The target was the transcriptional regulatory protein CreB from Chloroflexota.

Target sequence: MSHILLVEDNQGQADMIIHVLSASGYEVKHALRGLDGAKMARTDRPDLILMDFNLPDIDGRTLAMLLKKQLGDADAPPIVACTARVSANEKHIAKHFGCADFLGKPFTPEELLTVVGRFIPLPGDFKTERKNGDVGQNAR

Starting nanobody, numbered sequentially along the chain: QLQLVESGGGLVQAGGSLRLSCTASGSTFVMGWFRQGPGKEREFVAVISWTGFFTYYADSVKGRFTISRDNAKNTLYLQMNSLKSEDTAVYYCAARKSPGELTLVWGKGTRVTVSS

Predicted starting complex, target first:
Amino acid sequence: MSHILLVEDNQGQADMIIHVLSASGYEVKHALRGLDGAKMARTDRPDLILMDFNLPDIDGRTLAMLLKKQLGDADAPPIVACTARVSANEKHIAKHFGCADFLGKPFTPEELLTVVGRFIPLPGDFKTERKNGDVGQNAR
Amino acid sequence: QLQLVESGGGLVQAGGSLRLSCTASGSTFVMGWFRQGPGKEREFVAVISWTGFFTYYADSVKGRFTISRDNAKNTLYLQMNSLKSEDTAVYYCAARKSPGELTLVWGKGTRVTVSS
């Protein structure tokens, strides 16, 4: 099942992100705590992970490394770091911890959709004959 | 506006290989390949996200075709291996030019003929 995993402890911010992404047709699953997000990713592999670095139970940078190891480097979904700091140094730090990209808070709906759209298509982007089976992805 | 130009089509023997290219005149997001066989409706072949992290293939081509892109050249590729006569079609490149845009831009197509 194609979906985005959002790891965000602030429910108001999470609701806004879910609203924007869902309005474009993305399916979003949400974890309030980092370790719950890790369990969800292992149980039902997402196509993209959006993750706040400020989580109540684990540093988001540590969680990014854990997720990459847990899911396998070659098969791990891309992780986009969401953070209140937007310096070039913090972008380098996010890449160091295995994040594929970075989204600085605050962001507009357009900025969120631009970053997400670089990694995964909209559901309508491939209108194909239906067949019983998965809509899979091949991570690189 | 955004223009897509396909190339690389031609005549090939069954079991052979062919590589299609599609050059975009500007920035794109998701890109994909569709095809239309003689007397048939256009059907999906493959799609790739801008980063390449997401790919998806129609069941009829999975394992034989590989989609890829080179964003520095604004070029989409389709490597077609183990070709069959049923792969004979006009192949079309399609692209999304911006993340919120629902409409795809289409190329004019390139013809692939697979002979037995």
């Amino acid at each position: 099942m194609s979906h985005i995993l959002l790891v965000e402890d602030n429910q108001g911010q999470a609701d806004m992100i879910i609203h924007v992404l869902s309005a474009s047709g993305y399916e979003v699953k949400h974890a309030l705590r980092g370790l719950d997000g890790a369990k969800m990713a292992r149980t039902d592999r997402p196509d993209l992970i959006l993750m706040d670095f400020n989580l109540p139970d684990i540093d988001g940078r540590t969680l990014a490394m854990l997720l990459k190891k847990q899911l396998g480097d070659a098969d791990a979904p891309p992780i986009v770091a969401c953070t209140a700091r937007v310096s070039a140094n913090e972008k380098h730090i996010a890449k160091h911890f295995g994040c594929a990209d970075f989204l600085g808070k605050p962001f507009t709906p357009e900025e969120l959709l631009t970053v997400v759209g670089r990694f995964i298509p909209l559901p309508g982007d491939f209108k194909t004959e239906r067949k019983n089976g998965d809509v899979g992805q091949n991570a690189r | 506006q955004l223009q897509l130009v396909e190339s690389g089509g031609g005549l090939v023997q069954a079991g052979g290989s062919l590589r299609l290219s599609c050059t975009a005149s500007g920035s794109t997001f998701v890109m994909g390949w569709f095809r239309q066989g003689p007397g048939k409706e256009r059907e999906f072949v493959a799609v790739i996200s801008w980063t390449g992290f997401f790919t998806y293939y129609a069941d009829s081509v999975k394992g034989r075709f590989t989609i890829s892109r080179d964003n520095a050249k604004n070029t989409l590729y389709l490597q077609m291996n183990s070709l069959k006569s049923e792969d004979t079609a006009v192949y079309y490149c399609a692209a999304r030019k911006s993340p919120g845009e629902l409409t795809l831009v289409w190329g004019k197509g390139t013809r692939v003929t697979v002979s037995s």

Every structure and effect reported here was computed rather than measured.

Trial 1 combined T51V and P99F, and predicted binding was impaired. In the starting nanobody, Thr51 hydrogen-bonded to the backbone of target Arg118, while Pro99 rested on target Leu113 and Thr114. The variant could not be placed reliably. Valine lacks threonine's hydroxyl and phenylalanine is much bulkier than proline, so either could have been responsible. The starting design remained the parent sequence, the best so far and the basis for the next trial.

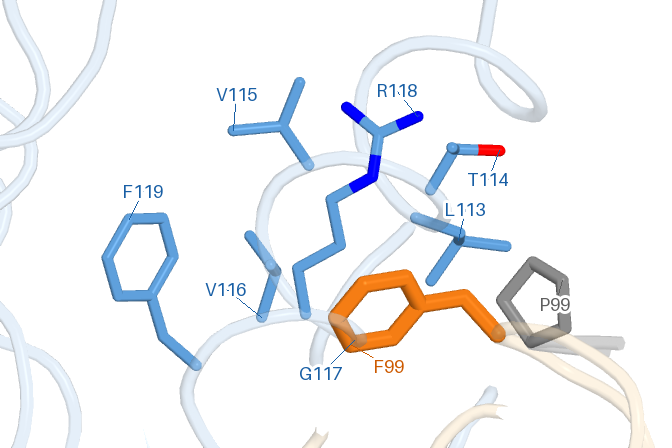
P99F laid onto the earlier pose, with the old side chain gray, the new one orange and target residues, including Leu113 and Thr114, blue. Throughout, dashed lines are the polar contacts of just the one model drawn; only those that persist from model to model count as bonds in the text.

Trial 2 paired F29W with V47I, and the prediction was that they weakened binding. Binder Phe29 had lain against target Thr114, Gly117 and Arg118, and binder Val47 against target Phe126. Both mutations added bulk where space may have been limited, but no dependable pose emerged to support that reading. Neither was kept.

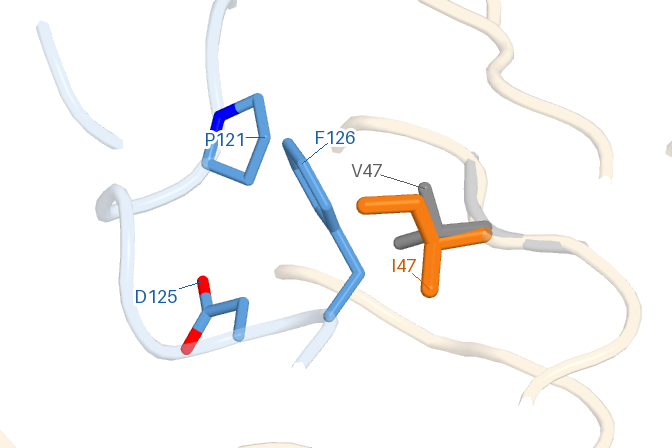
V47I laid onto the earlier pose, near target Pro121, Asp125 and Phe126.

What G100R and E101V did in trial 3 was boost predicted binding greatly. Neither original residue had held a steady contact with the target. In a shifted pose, the binder's Arg100 formed a salt bridge with target Glu110 and leaned on Leu113, a natural fit for a charged tip on a long aliphatic stem. Binder Val101 only grazed target Leu122, which binder Leu102 now also contacted. The mutations shared the credit, and both entered the parent sequence.

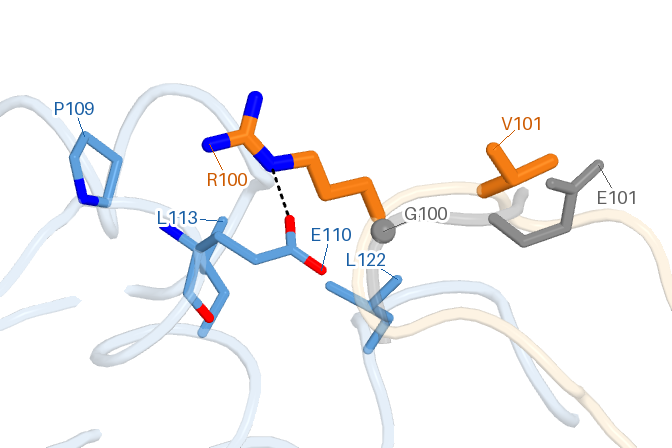
G100R and E101V with target Glu110, Leu113 and Leu122.

Under T51R and R100E, in trial 4, modelled binding was severely impaired. There was no trustworthy pose, but the old contacts suggested hazards. Glutamate at binder position 100 would face the like charge of target Glu110, and arginine might crowd the site beside target Arg118 and Phe119 where the small Thr51 had fitted. The parent sequence stood.

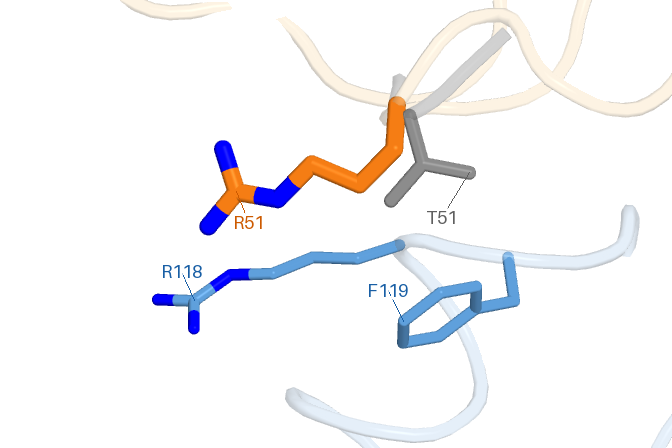
T51R laid onto the earlier pose, beside target Arg118 and Phe119.

Trial 5 made the single mutation L104R, which was predicted to strengthen binding greatly. Leucine had rested on target Phe126, whereas arginine hydrogen-bonded to the backbone of target Gly124, Asp125 and Lys127. A loop's exposed carbonyl oxygens are good partners for arginine's guanidinium group, which probably explained much of the gain. The pose also shifted: binder Phe34 and Arg42 reached target Thr128, and target Phe126 gained binder Phe54 while losing Val30 and Ala94. L104R was carried forward.

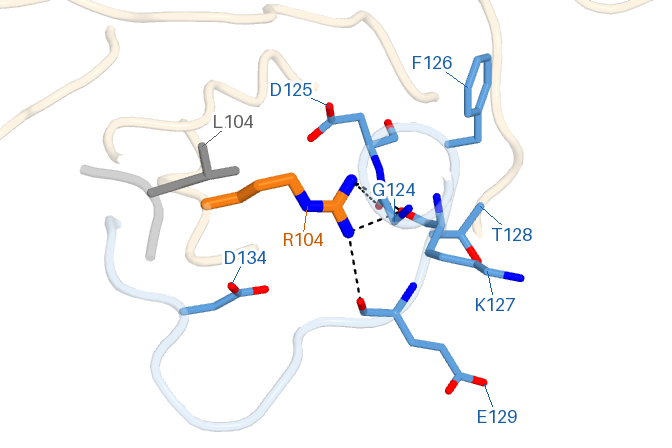
L104R with target Gly124 through Glu129 and Asp134.

In trial 6, the effect of F54S and R100G was to reduce computed binding sharply. The binder's Phe54 ring had spanned target Asp47, Ile120, Pro121 and Phe126, and serine offered only a hydrogen bond to the backbone of target Phe119. Glycine at binder position 100 gave up target Glu110 and Leu113 altogether. Both losses plausibly mattered, and the pair was dropped.

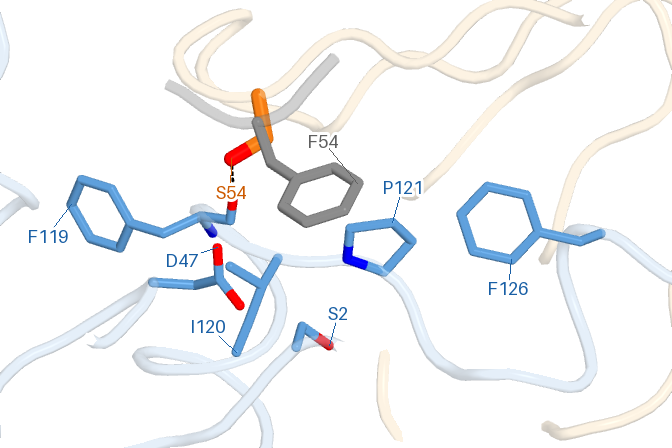
F54S with target Asp47, Phe119, Ile120, Pro121 and Phe126.

With R100L and L102A in trial 7, predicted binding was improved. Binder Leu100 could not form a salt bridge, yet it lay against both Glu110 and Leu113 of the target. Binder Ala102 only brushed target Leu122, much as the leucine had by this stage. A positive charge at position 100 therefore seemed dispensable when nonpolar contact remained, although neither mutation was isolated. Both joined the parent sequence.

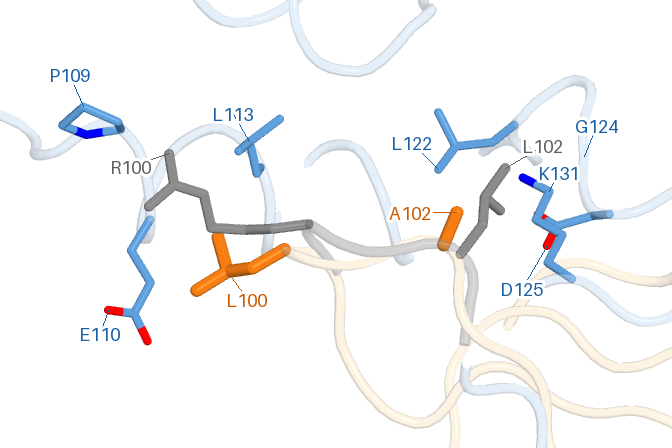
R100L and L102A with target Glu110, Leu113, Leu122 and Lys131.

Trial 8 introduced R104I, and the expected result was much weaker binding. In the parent sequence, Arg104 now hydrogen-bonded to the backbone of target Gly124, Asp125, Lys127 and Glu129, while its own backbone engaged target Asp134 and Val135. Isoleucine, whose side chain cannot donate hydrogen bonds, settled on target Phe126 as leucine once had. The pose moved, and binder Phe34 and Arg42 left target Thr128. Arginine was retained.

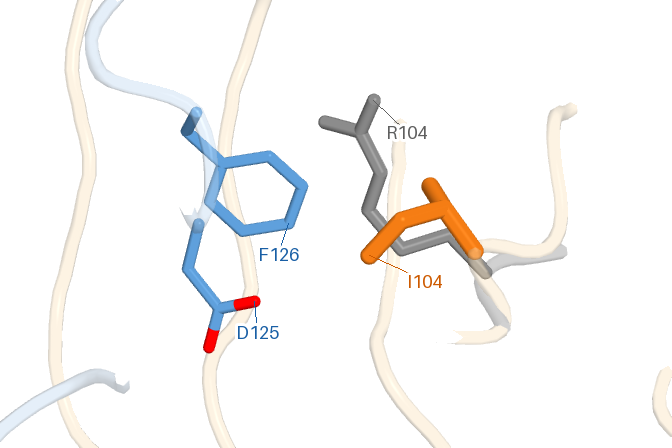
R104I near target Asp125 and Phe126, with the old binder laid onto the new pose.

What F53P and T103V did in trial 9 was cut predicted binding heavily. Binder Phe53 had covered a hydrophobic patch of target Pro78, Ala100 and Phe119, and binder Thr103 had touched target Gly133 and Asp134. Proline removes the aromatic ring and restricts the backbone, which made it a reasonable suspect, but with paired mutations and no reliable pose the cause stayed open. Neither was adopted.

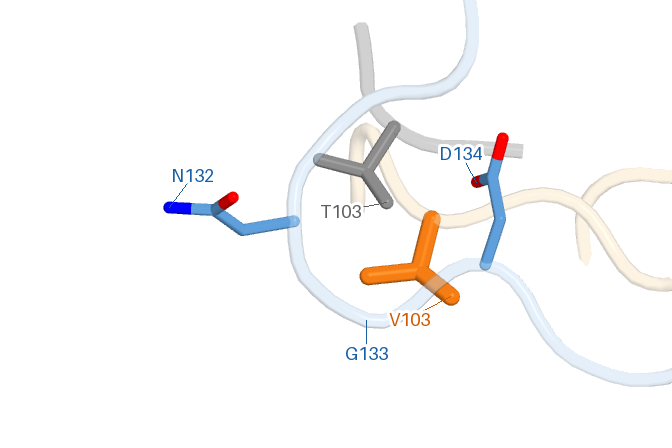
T103V with target Asn132, Gly133 and Asp134.

Modelled binding under T103D, in trial 10, was roughly preserved. Aspartate traded threonine's contact with target Gly133 and Asp134 for glancing contact with Lys131 and Asn132. That so different a side chain changed so little suggested a tolerant position. The parent sequence kept Thr103.

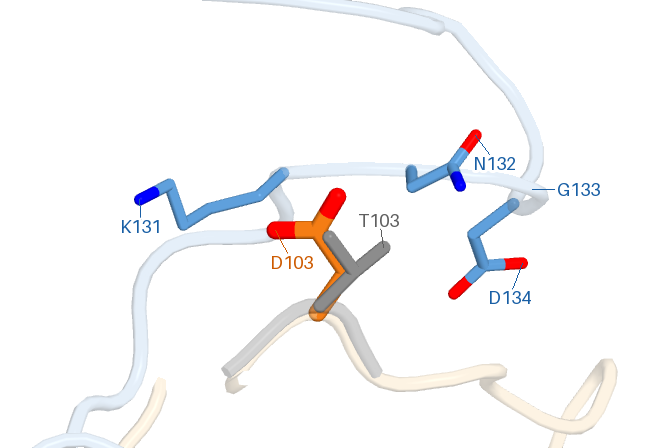
T103D with target Lys131 through Asp134.

Trial 11 combined F29Y and F54S, and the prediction was that they weakened binding. Binder Tyr29 merely skimmed target Arg118, where phenylalanine had lain along Thr114, Gly117 and Arg118. Binder Ser54 again exchanged broad ring contacts for a hydrogen bond to the backbone of target Phe119. The binder's Val47 and Tyr56 picked up target Pro121, apparently without making up the difference. Both mutations were discarded.

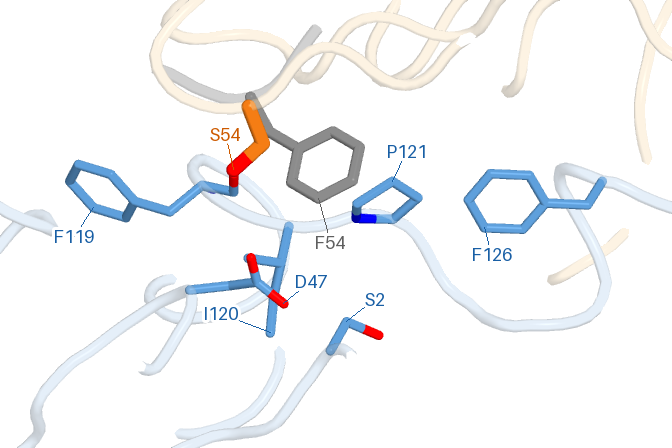
F54S among target Ser2, Asp47, Phe119, Ile120, Pro121 and Phe126.

In trial 12, T51R and P99L reduced computed binding by a wide margin. Binder Arg51 kept the main-chain hydrogen bond to target Arg118 and added a salt bridge with target Asp101 and a bond to the backbone of target Ala100. Binder Leu99, however, took over target Thr114, Gly117 and Arg118, exactly the residues that binder Phe29 lost. That displacement may have outweighed the new polar contacts, or the arginine may itself have been costly. The parent sequence was unchanged.

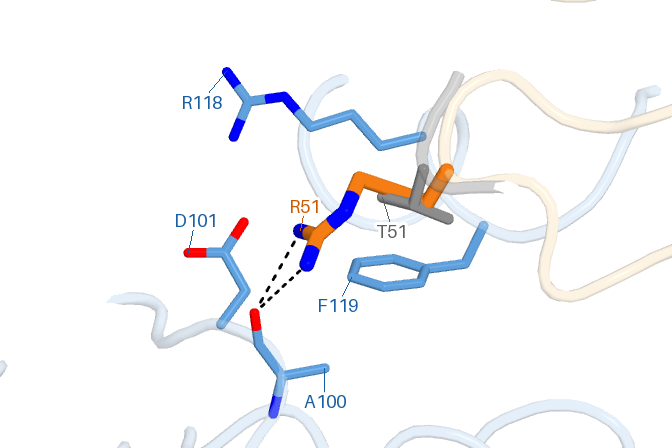
T51R with target Ala100, Asp101, Arg118 and Phe119.

Under R104K alone, in trial 13, predicted binding was severely impaired. The pose shifted, and of arginine's network lysine retained only the hydrogen bond to the backbone of target Gly124. Because both residues are positive, charge alone seemed insufficient. The flat guanidinium group can reach several spaced acceptors at once, which lysine's compact amine probably could not match. Arg104 stayed.

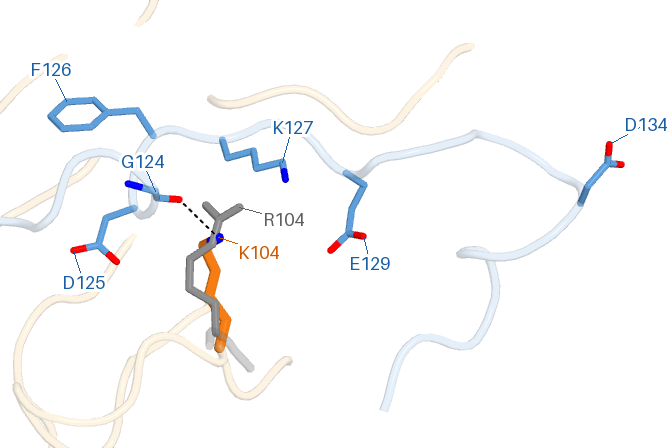
R104K with target Gly124, Asp125, Lys127 and Glu129.

Trial 14 brought together R96P and T103N, which were predicted to weaken binding greatly. Binder Arg96 had formed a salt bridge with target Asp125 and lain against Leu122. Proline could not supply that charge and might have bent the binder's loop, though the variant gave no credible pose to inspect. Since position 103 had tolerated aspartate, R96P was the likelier cause, but it was not tested alone. Neither mutation was kept.

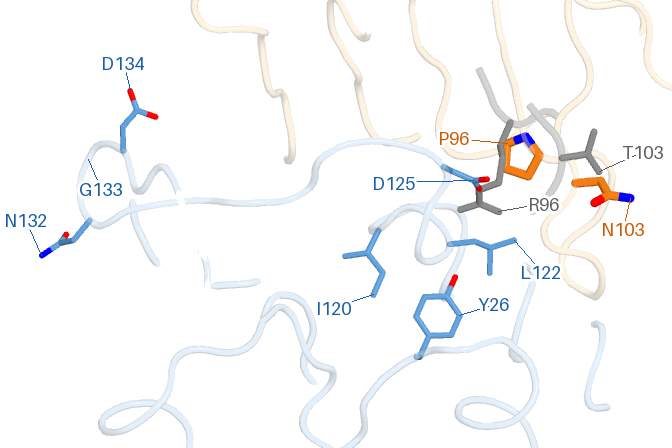
R96P and T103N with target Leu122, Asp125, Gly133 and Asp134.

What R104D did in trial 15 was lower modelled binding steeply. Aspartate contacted target Phe126 and hydrogen-bonded to its backbone, but it lost arginine's network and put a negative charge close to target Asp125. In the altered pose, binder Phe44 and Phe54 left target Phe126. Repulsion probably added to the cost of the missing bonds, and the parent sequence stood.

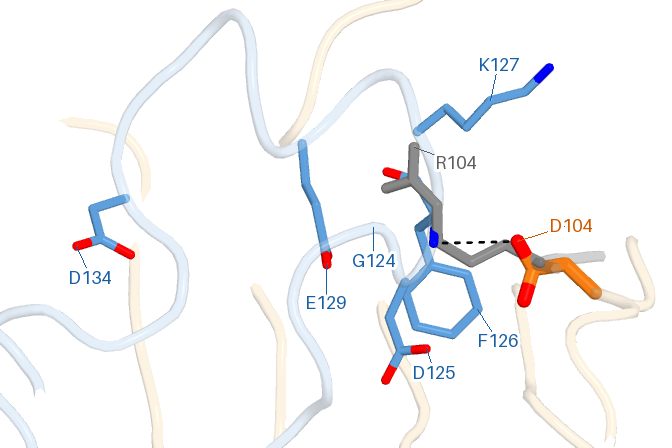
R104D with target Gly124, Asp125, Phe126 and Lys127.

With T51S and R104K in trial 16, predicted binding was impaired. Binder Ser51 preserved threonine's hydrogen bonds to target Arg118, though it no longer nestled against that residue. Binder Lys104 reached the backbone of target Gly124 and Lys127 and bonded to Glu129 through its own backbone. This fuller set of contacts might explain why the loss was milder than with R104K alone, but how serine would bring that about was unclear. The pair was set aside.

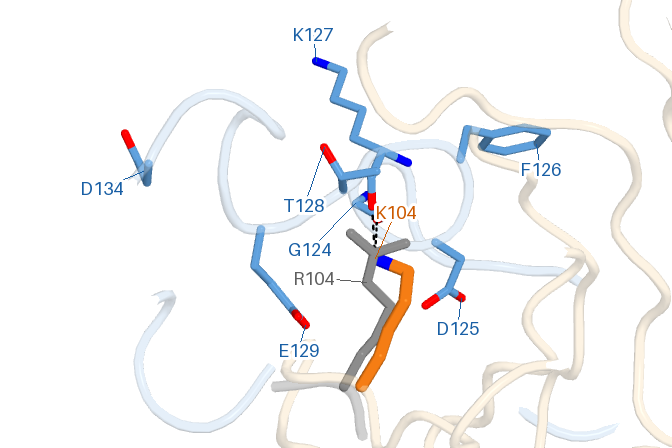
R104K with target Gly124 through Glu129 and Asp134.

Trial 17 paired V30Y with F53Y, and the expected result was far weaker binding. Binder Val30 had fitted against target Pro121 and Asp125, where tyrosine may have been too large. At binder position 53, tyrosine would bring a hydroxyl to the nonpolar patch of target Pro78, Ala100 and Phe119. With no reliable placement of the variant, both ideas remained inferences, and neither mutation was taken up.

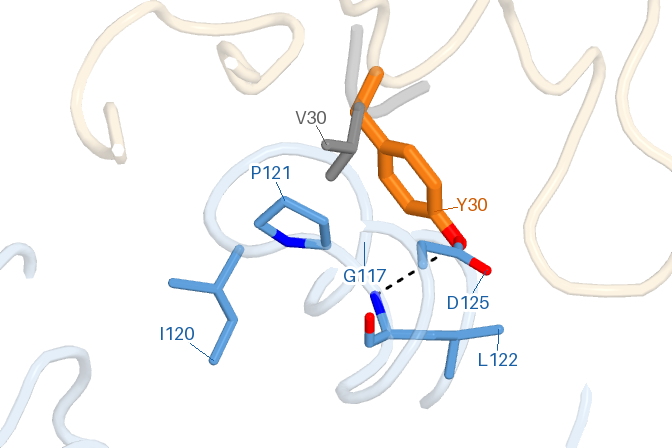
V30Y with target Gly117, Ile120, Pro121, Leu122 and Asp125.

The best design overall came from trial 7. It differed from the start by G100L, E101V, L102A and L104R, and was predicted to bind far better, with a confidently modelled interface.

Final sequence: QLQLVESGGGLVQAGGSLRLSCTASGSTFVMGWFRQGPGKEREFVAVISWTGFFTYYADSVKGRFTISRDNAKNTLYLQMNSLKSEDTAVYYCAARKSPLVATRVWGKGTRVTVSS

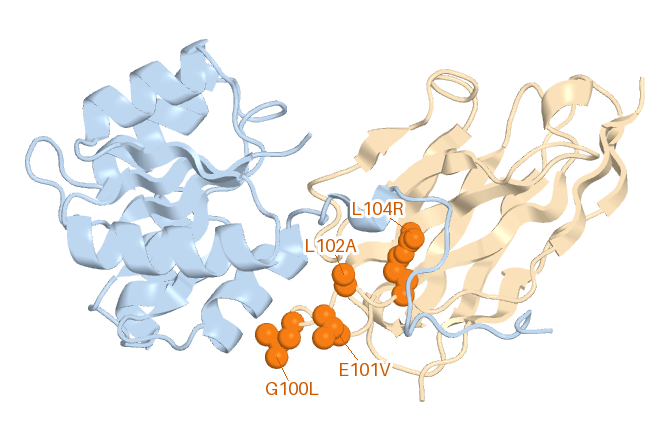
The whole final complex, with the target pale blue, the binder pale orange and the side chains that differ from the start as orange spheres.

The predictions most clearly favored arginine at binder position 104, hydrogen-bonding to the backbone of the target loop from Gly124 to Glu129. Leucine, isoleucine, lysine and aspartate each fared far worse in direct comparisons. At binder position 100, the favored designs had a side chain that reached target Glu110 and Leu113, with leucine in the best of them. Binder position 103 tolerated aspartate, and positions 101 and 102 made little contact.

The remaining preferences rested on paired mutations and were less certain. The predictions favored keeping the binder's phenylalanines: Phe29 on the target helix from Thr114 to Arg118, Phe53 on the hydrophobic patch around target Phe119, and Phe54 by target Pro121 and Phe126. They also favored binder Arg96 opposite target Asp125, a small hydroxyl-bearing residue at binder position 51 beside the backbone of target Arg118, and the compact Val30 and Pro99. The binder changes to avoid, on this computed evidence, were added bulk at positions 29, 30, 51 and 99, proline at 53 or 96, loss of the aromatic rings, and negative charge facing target Glu110 or Asp125.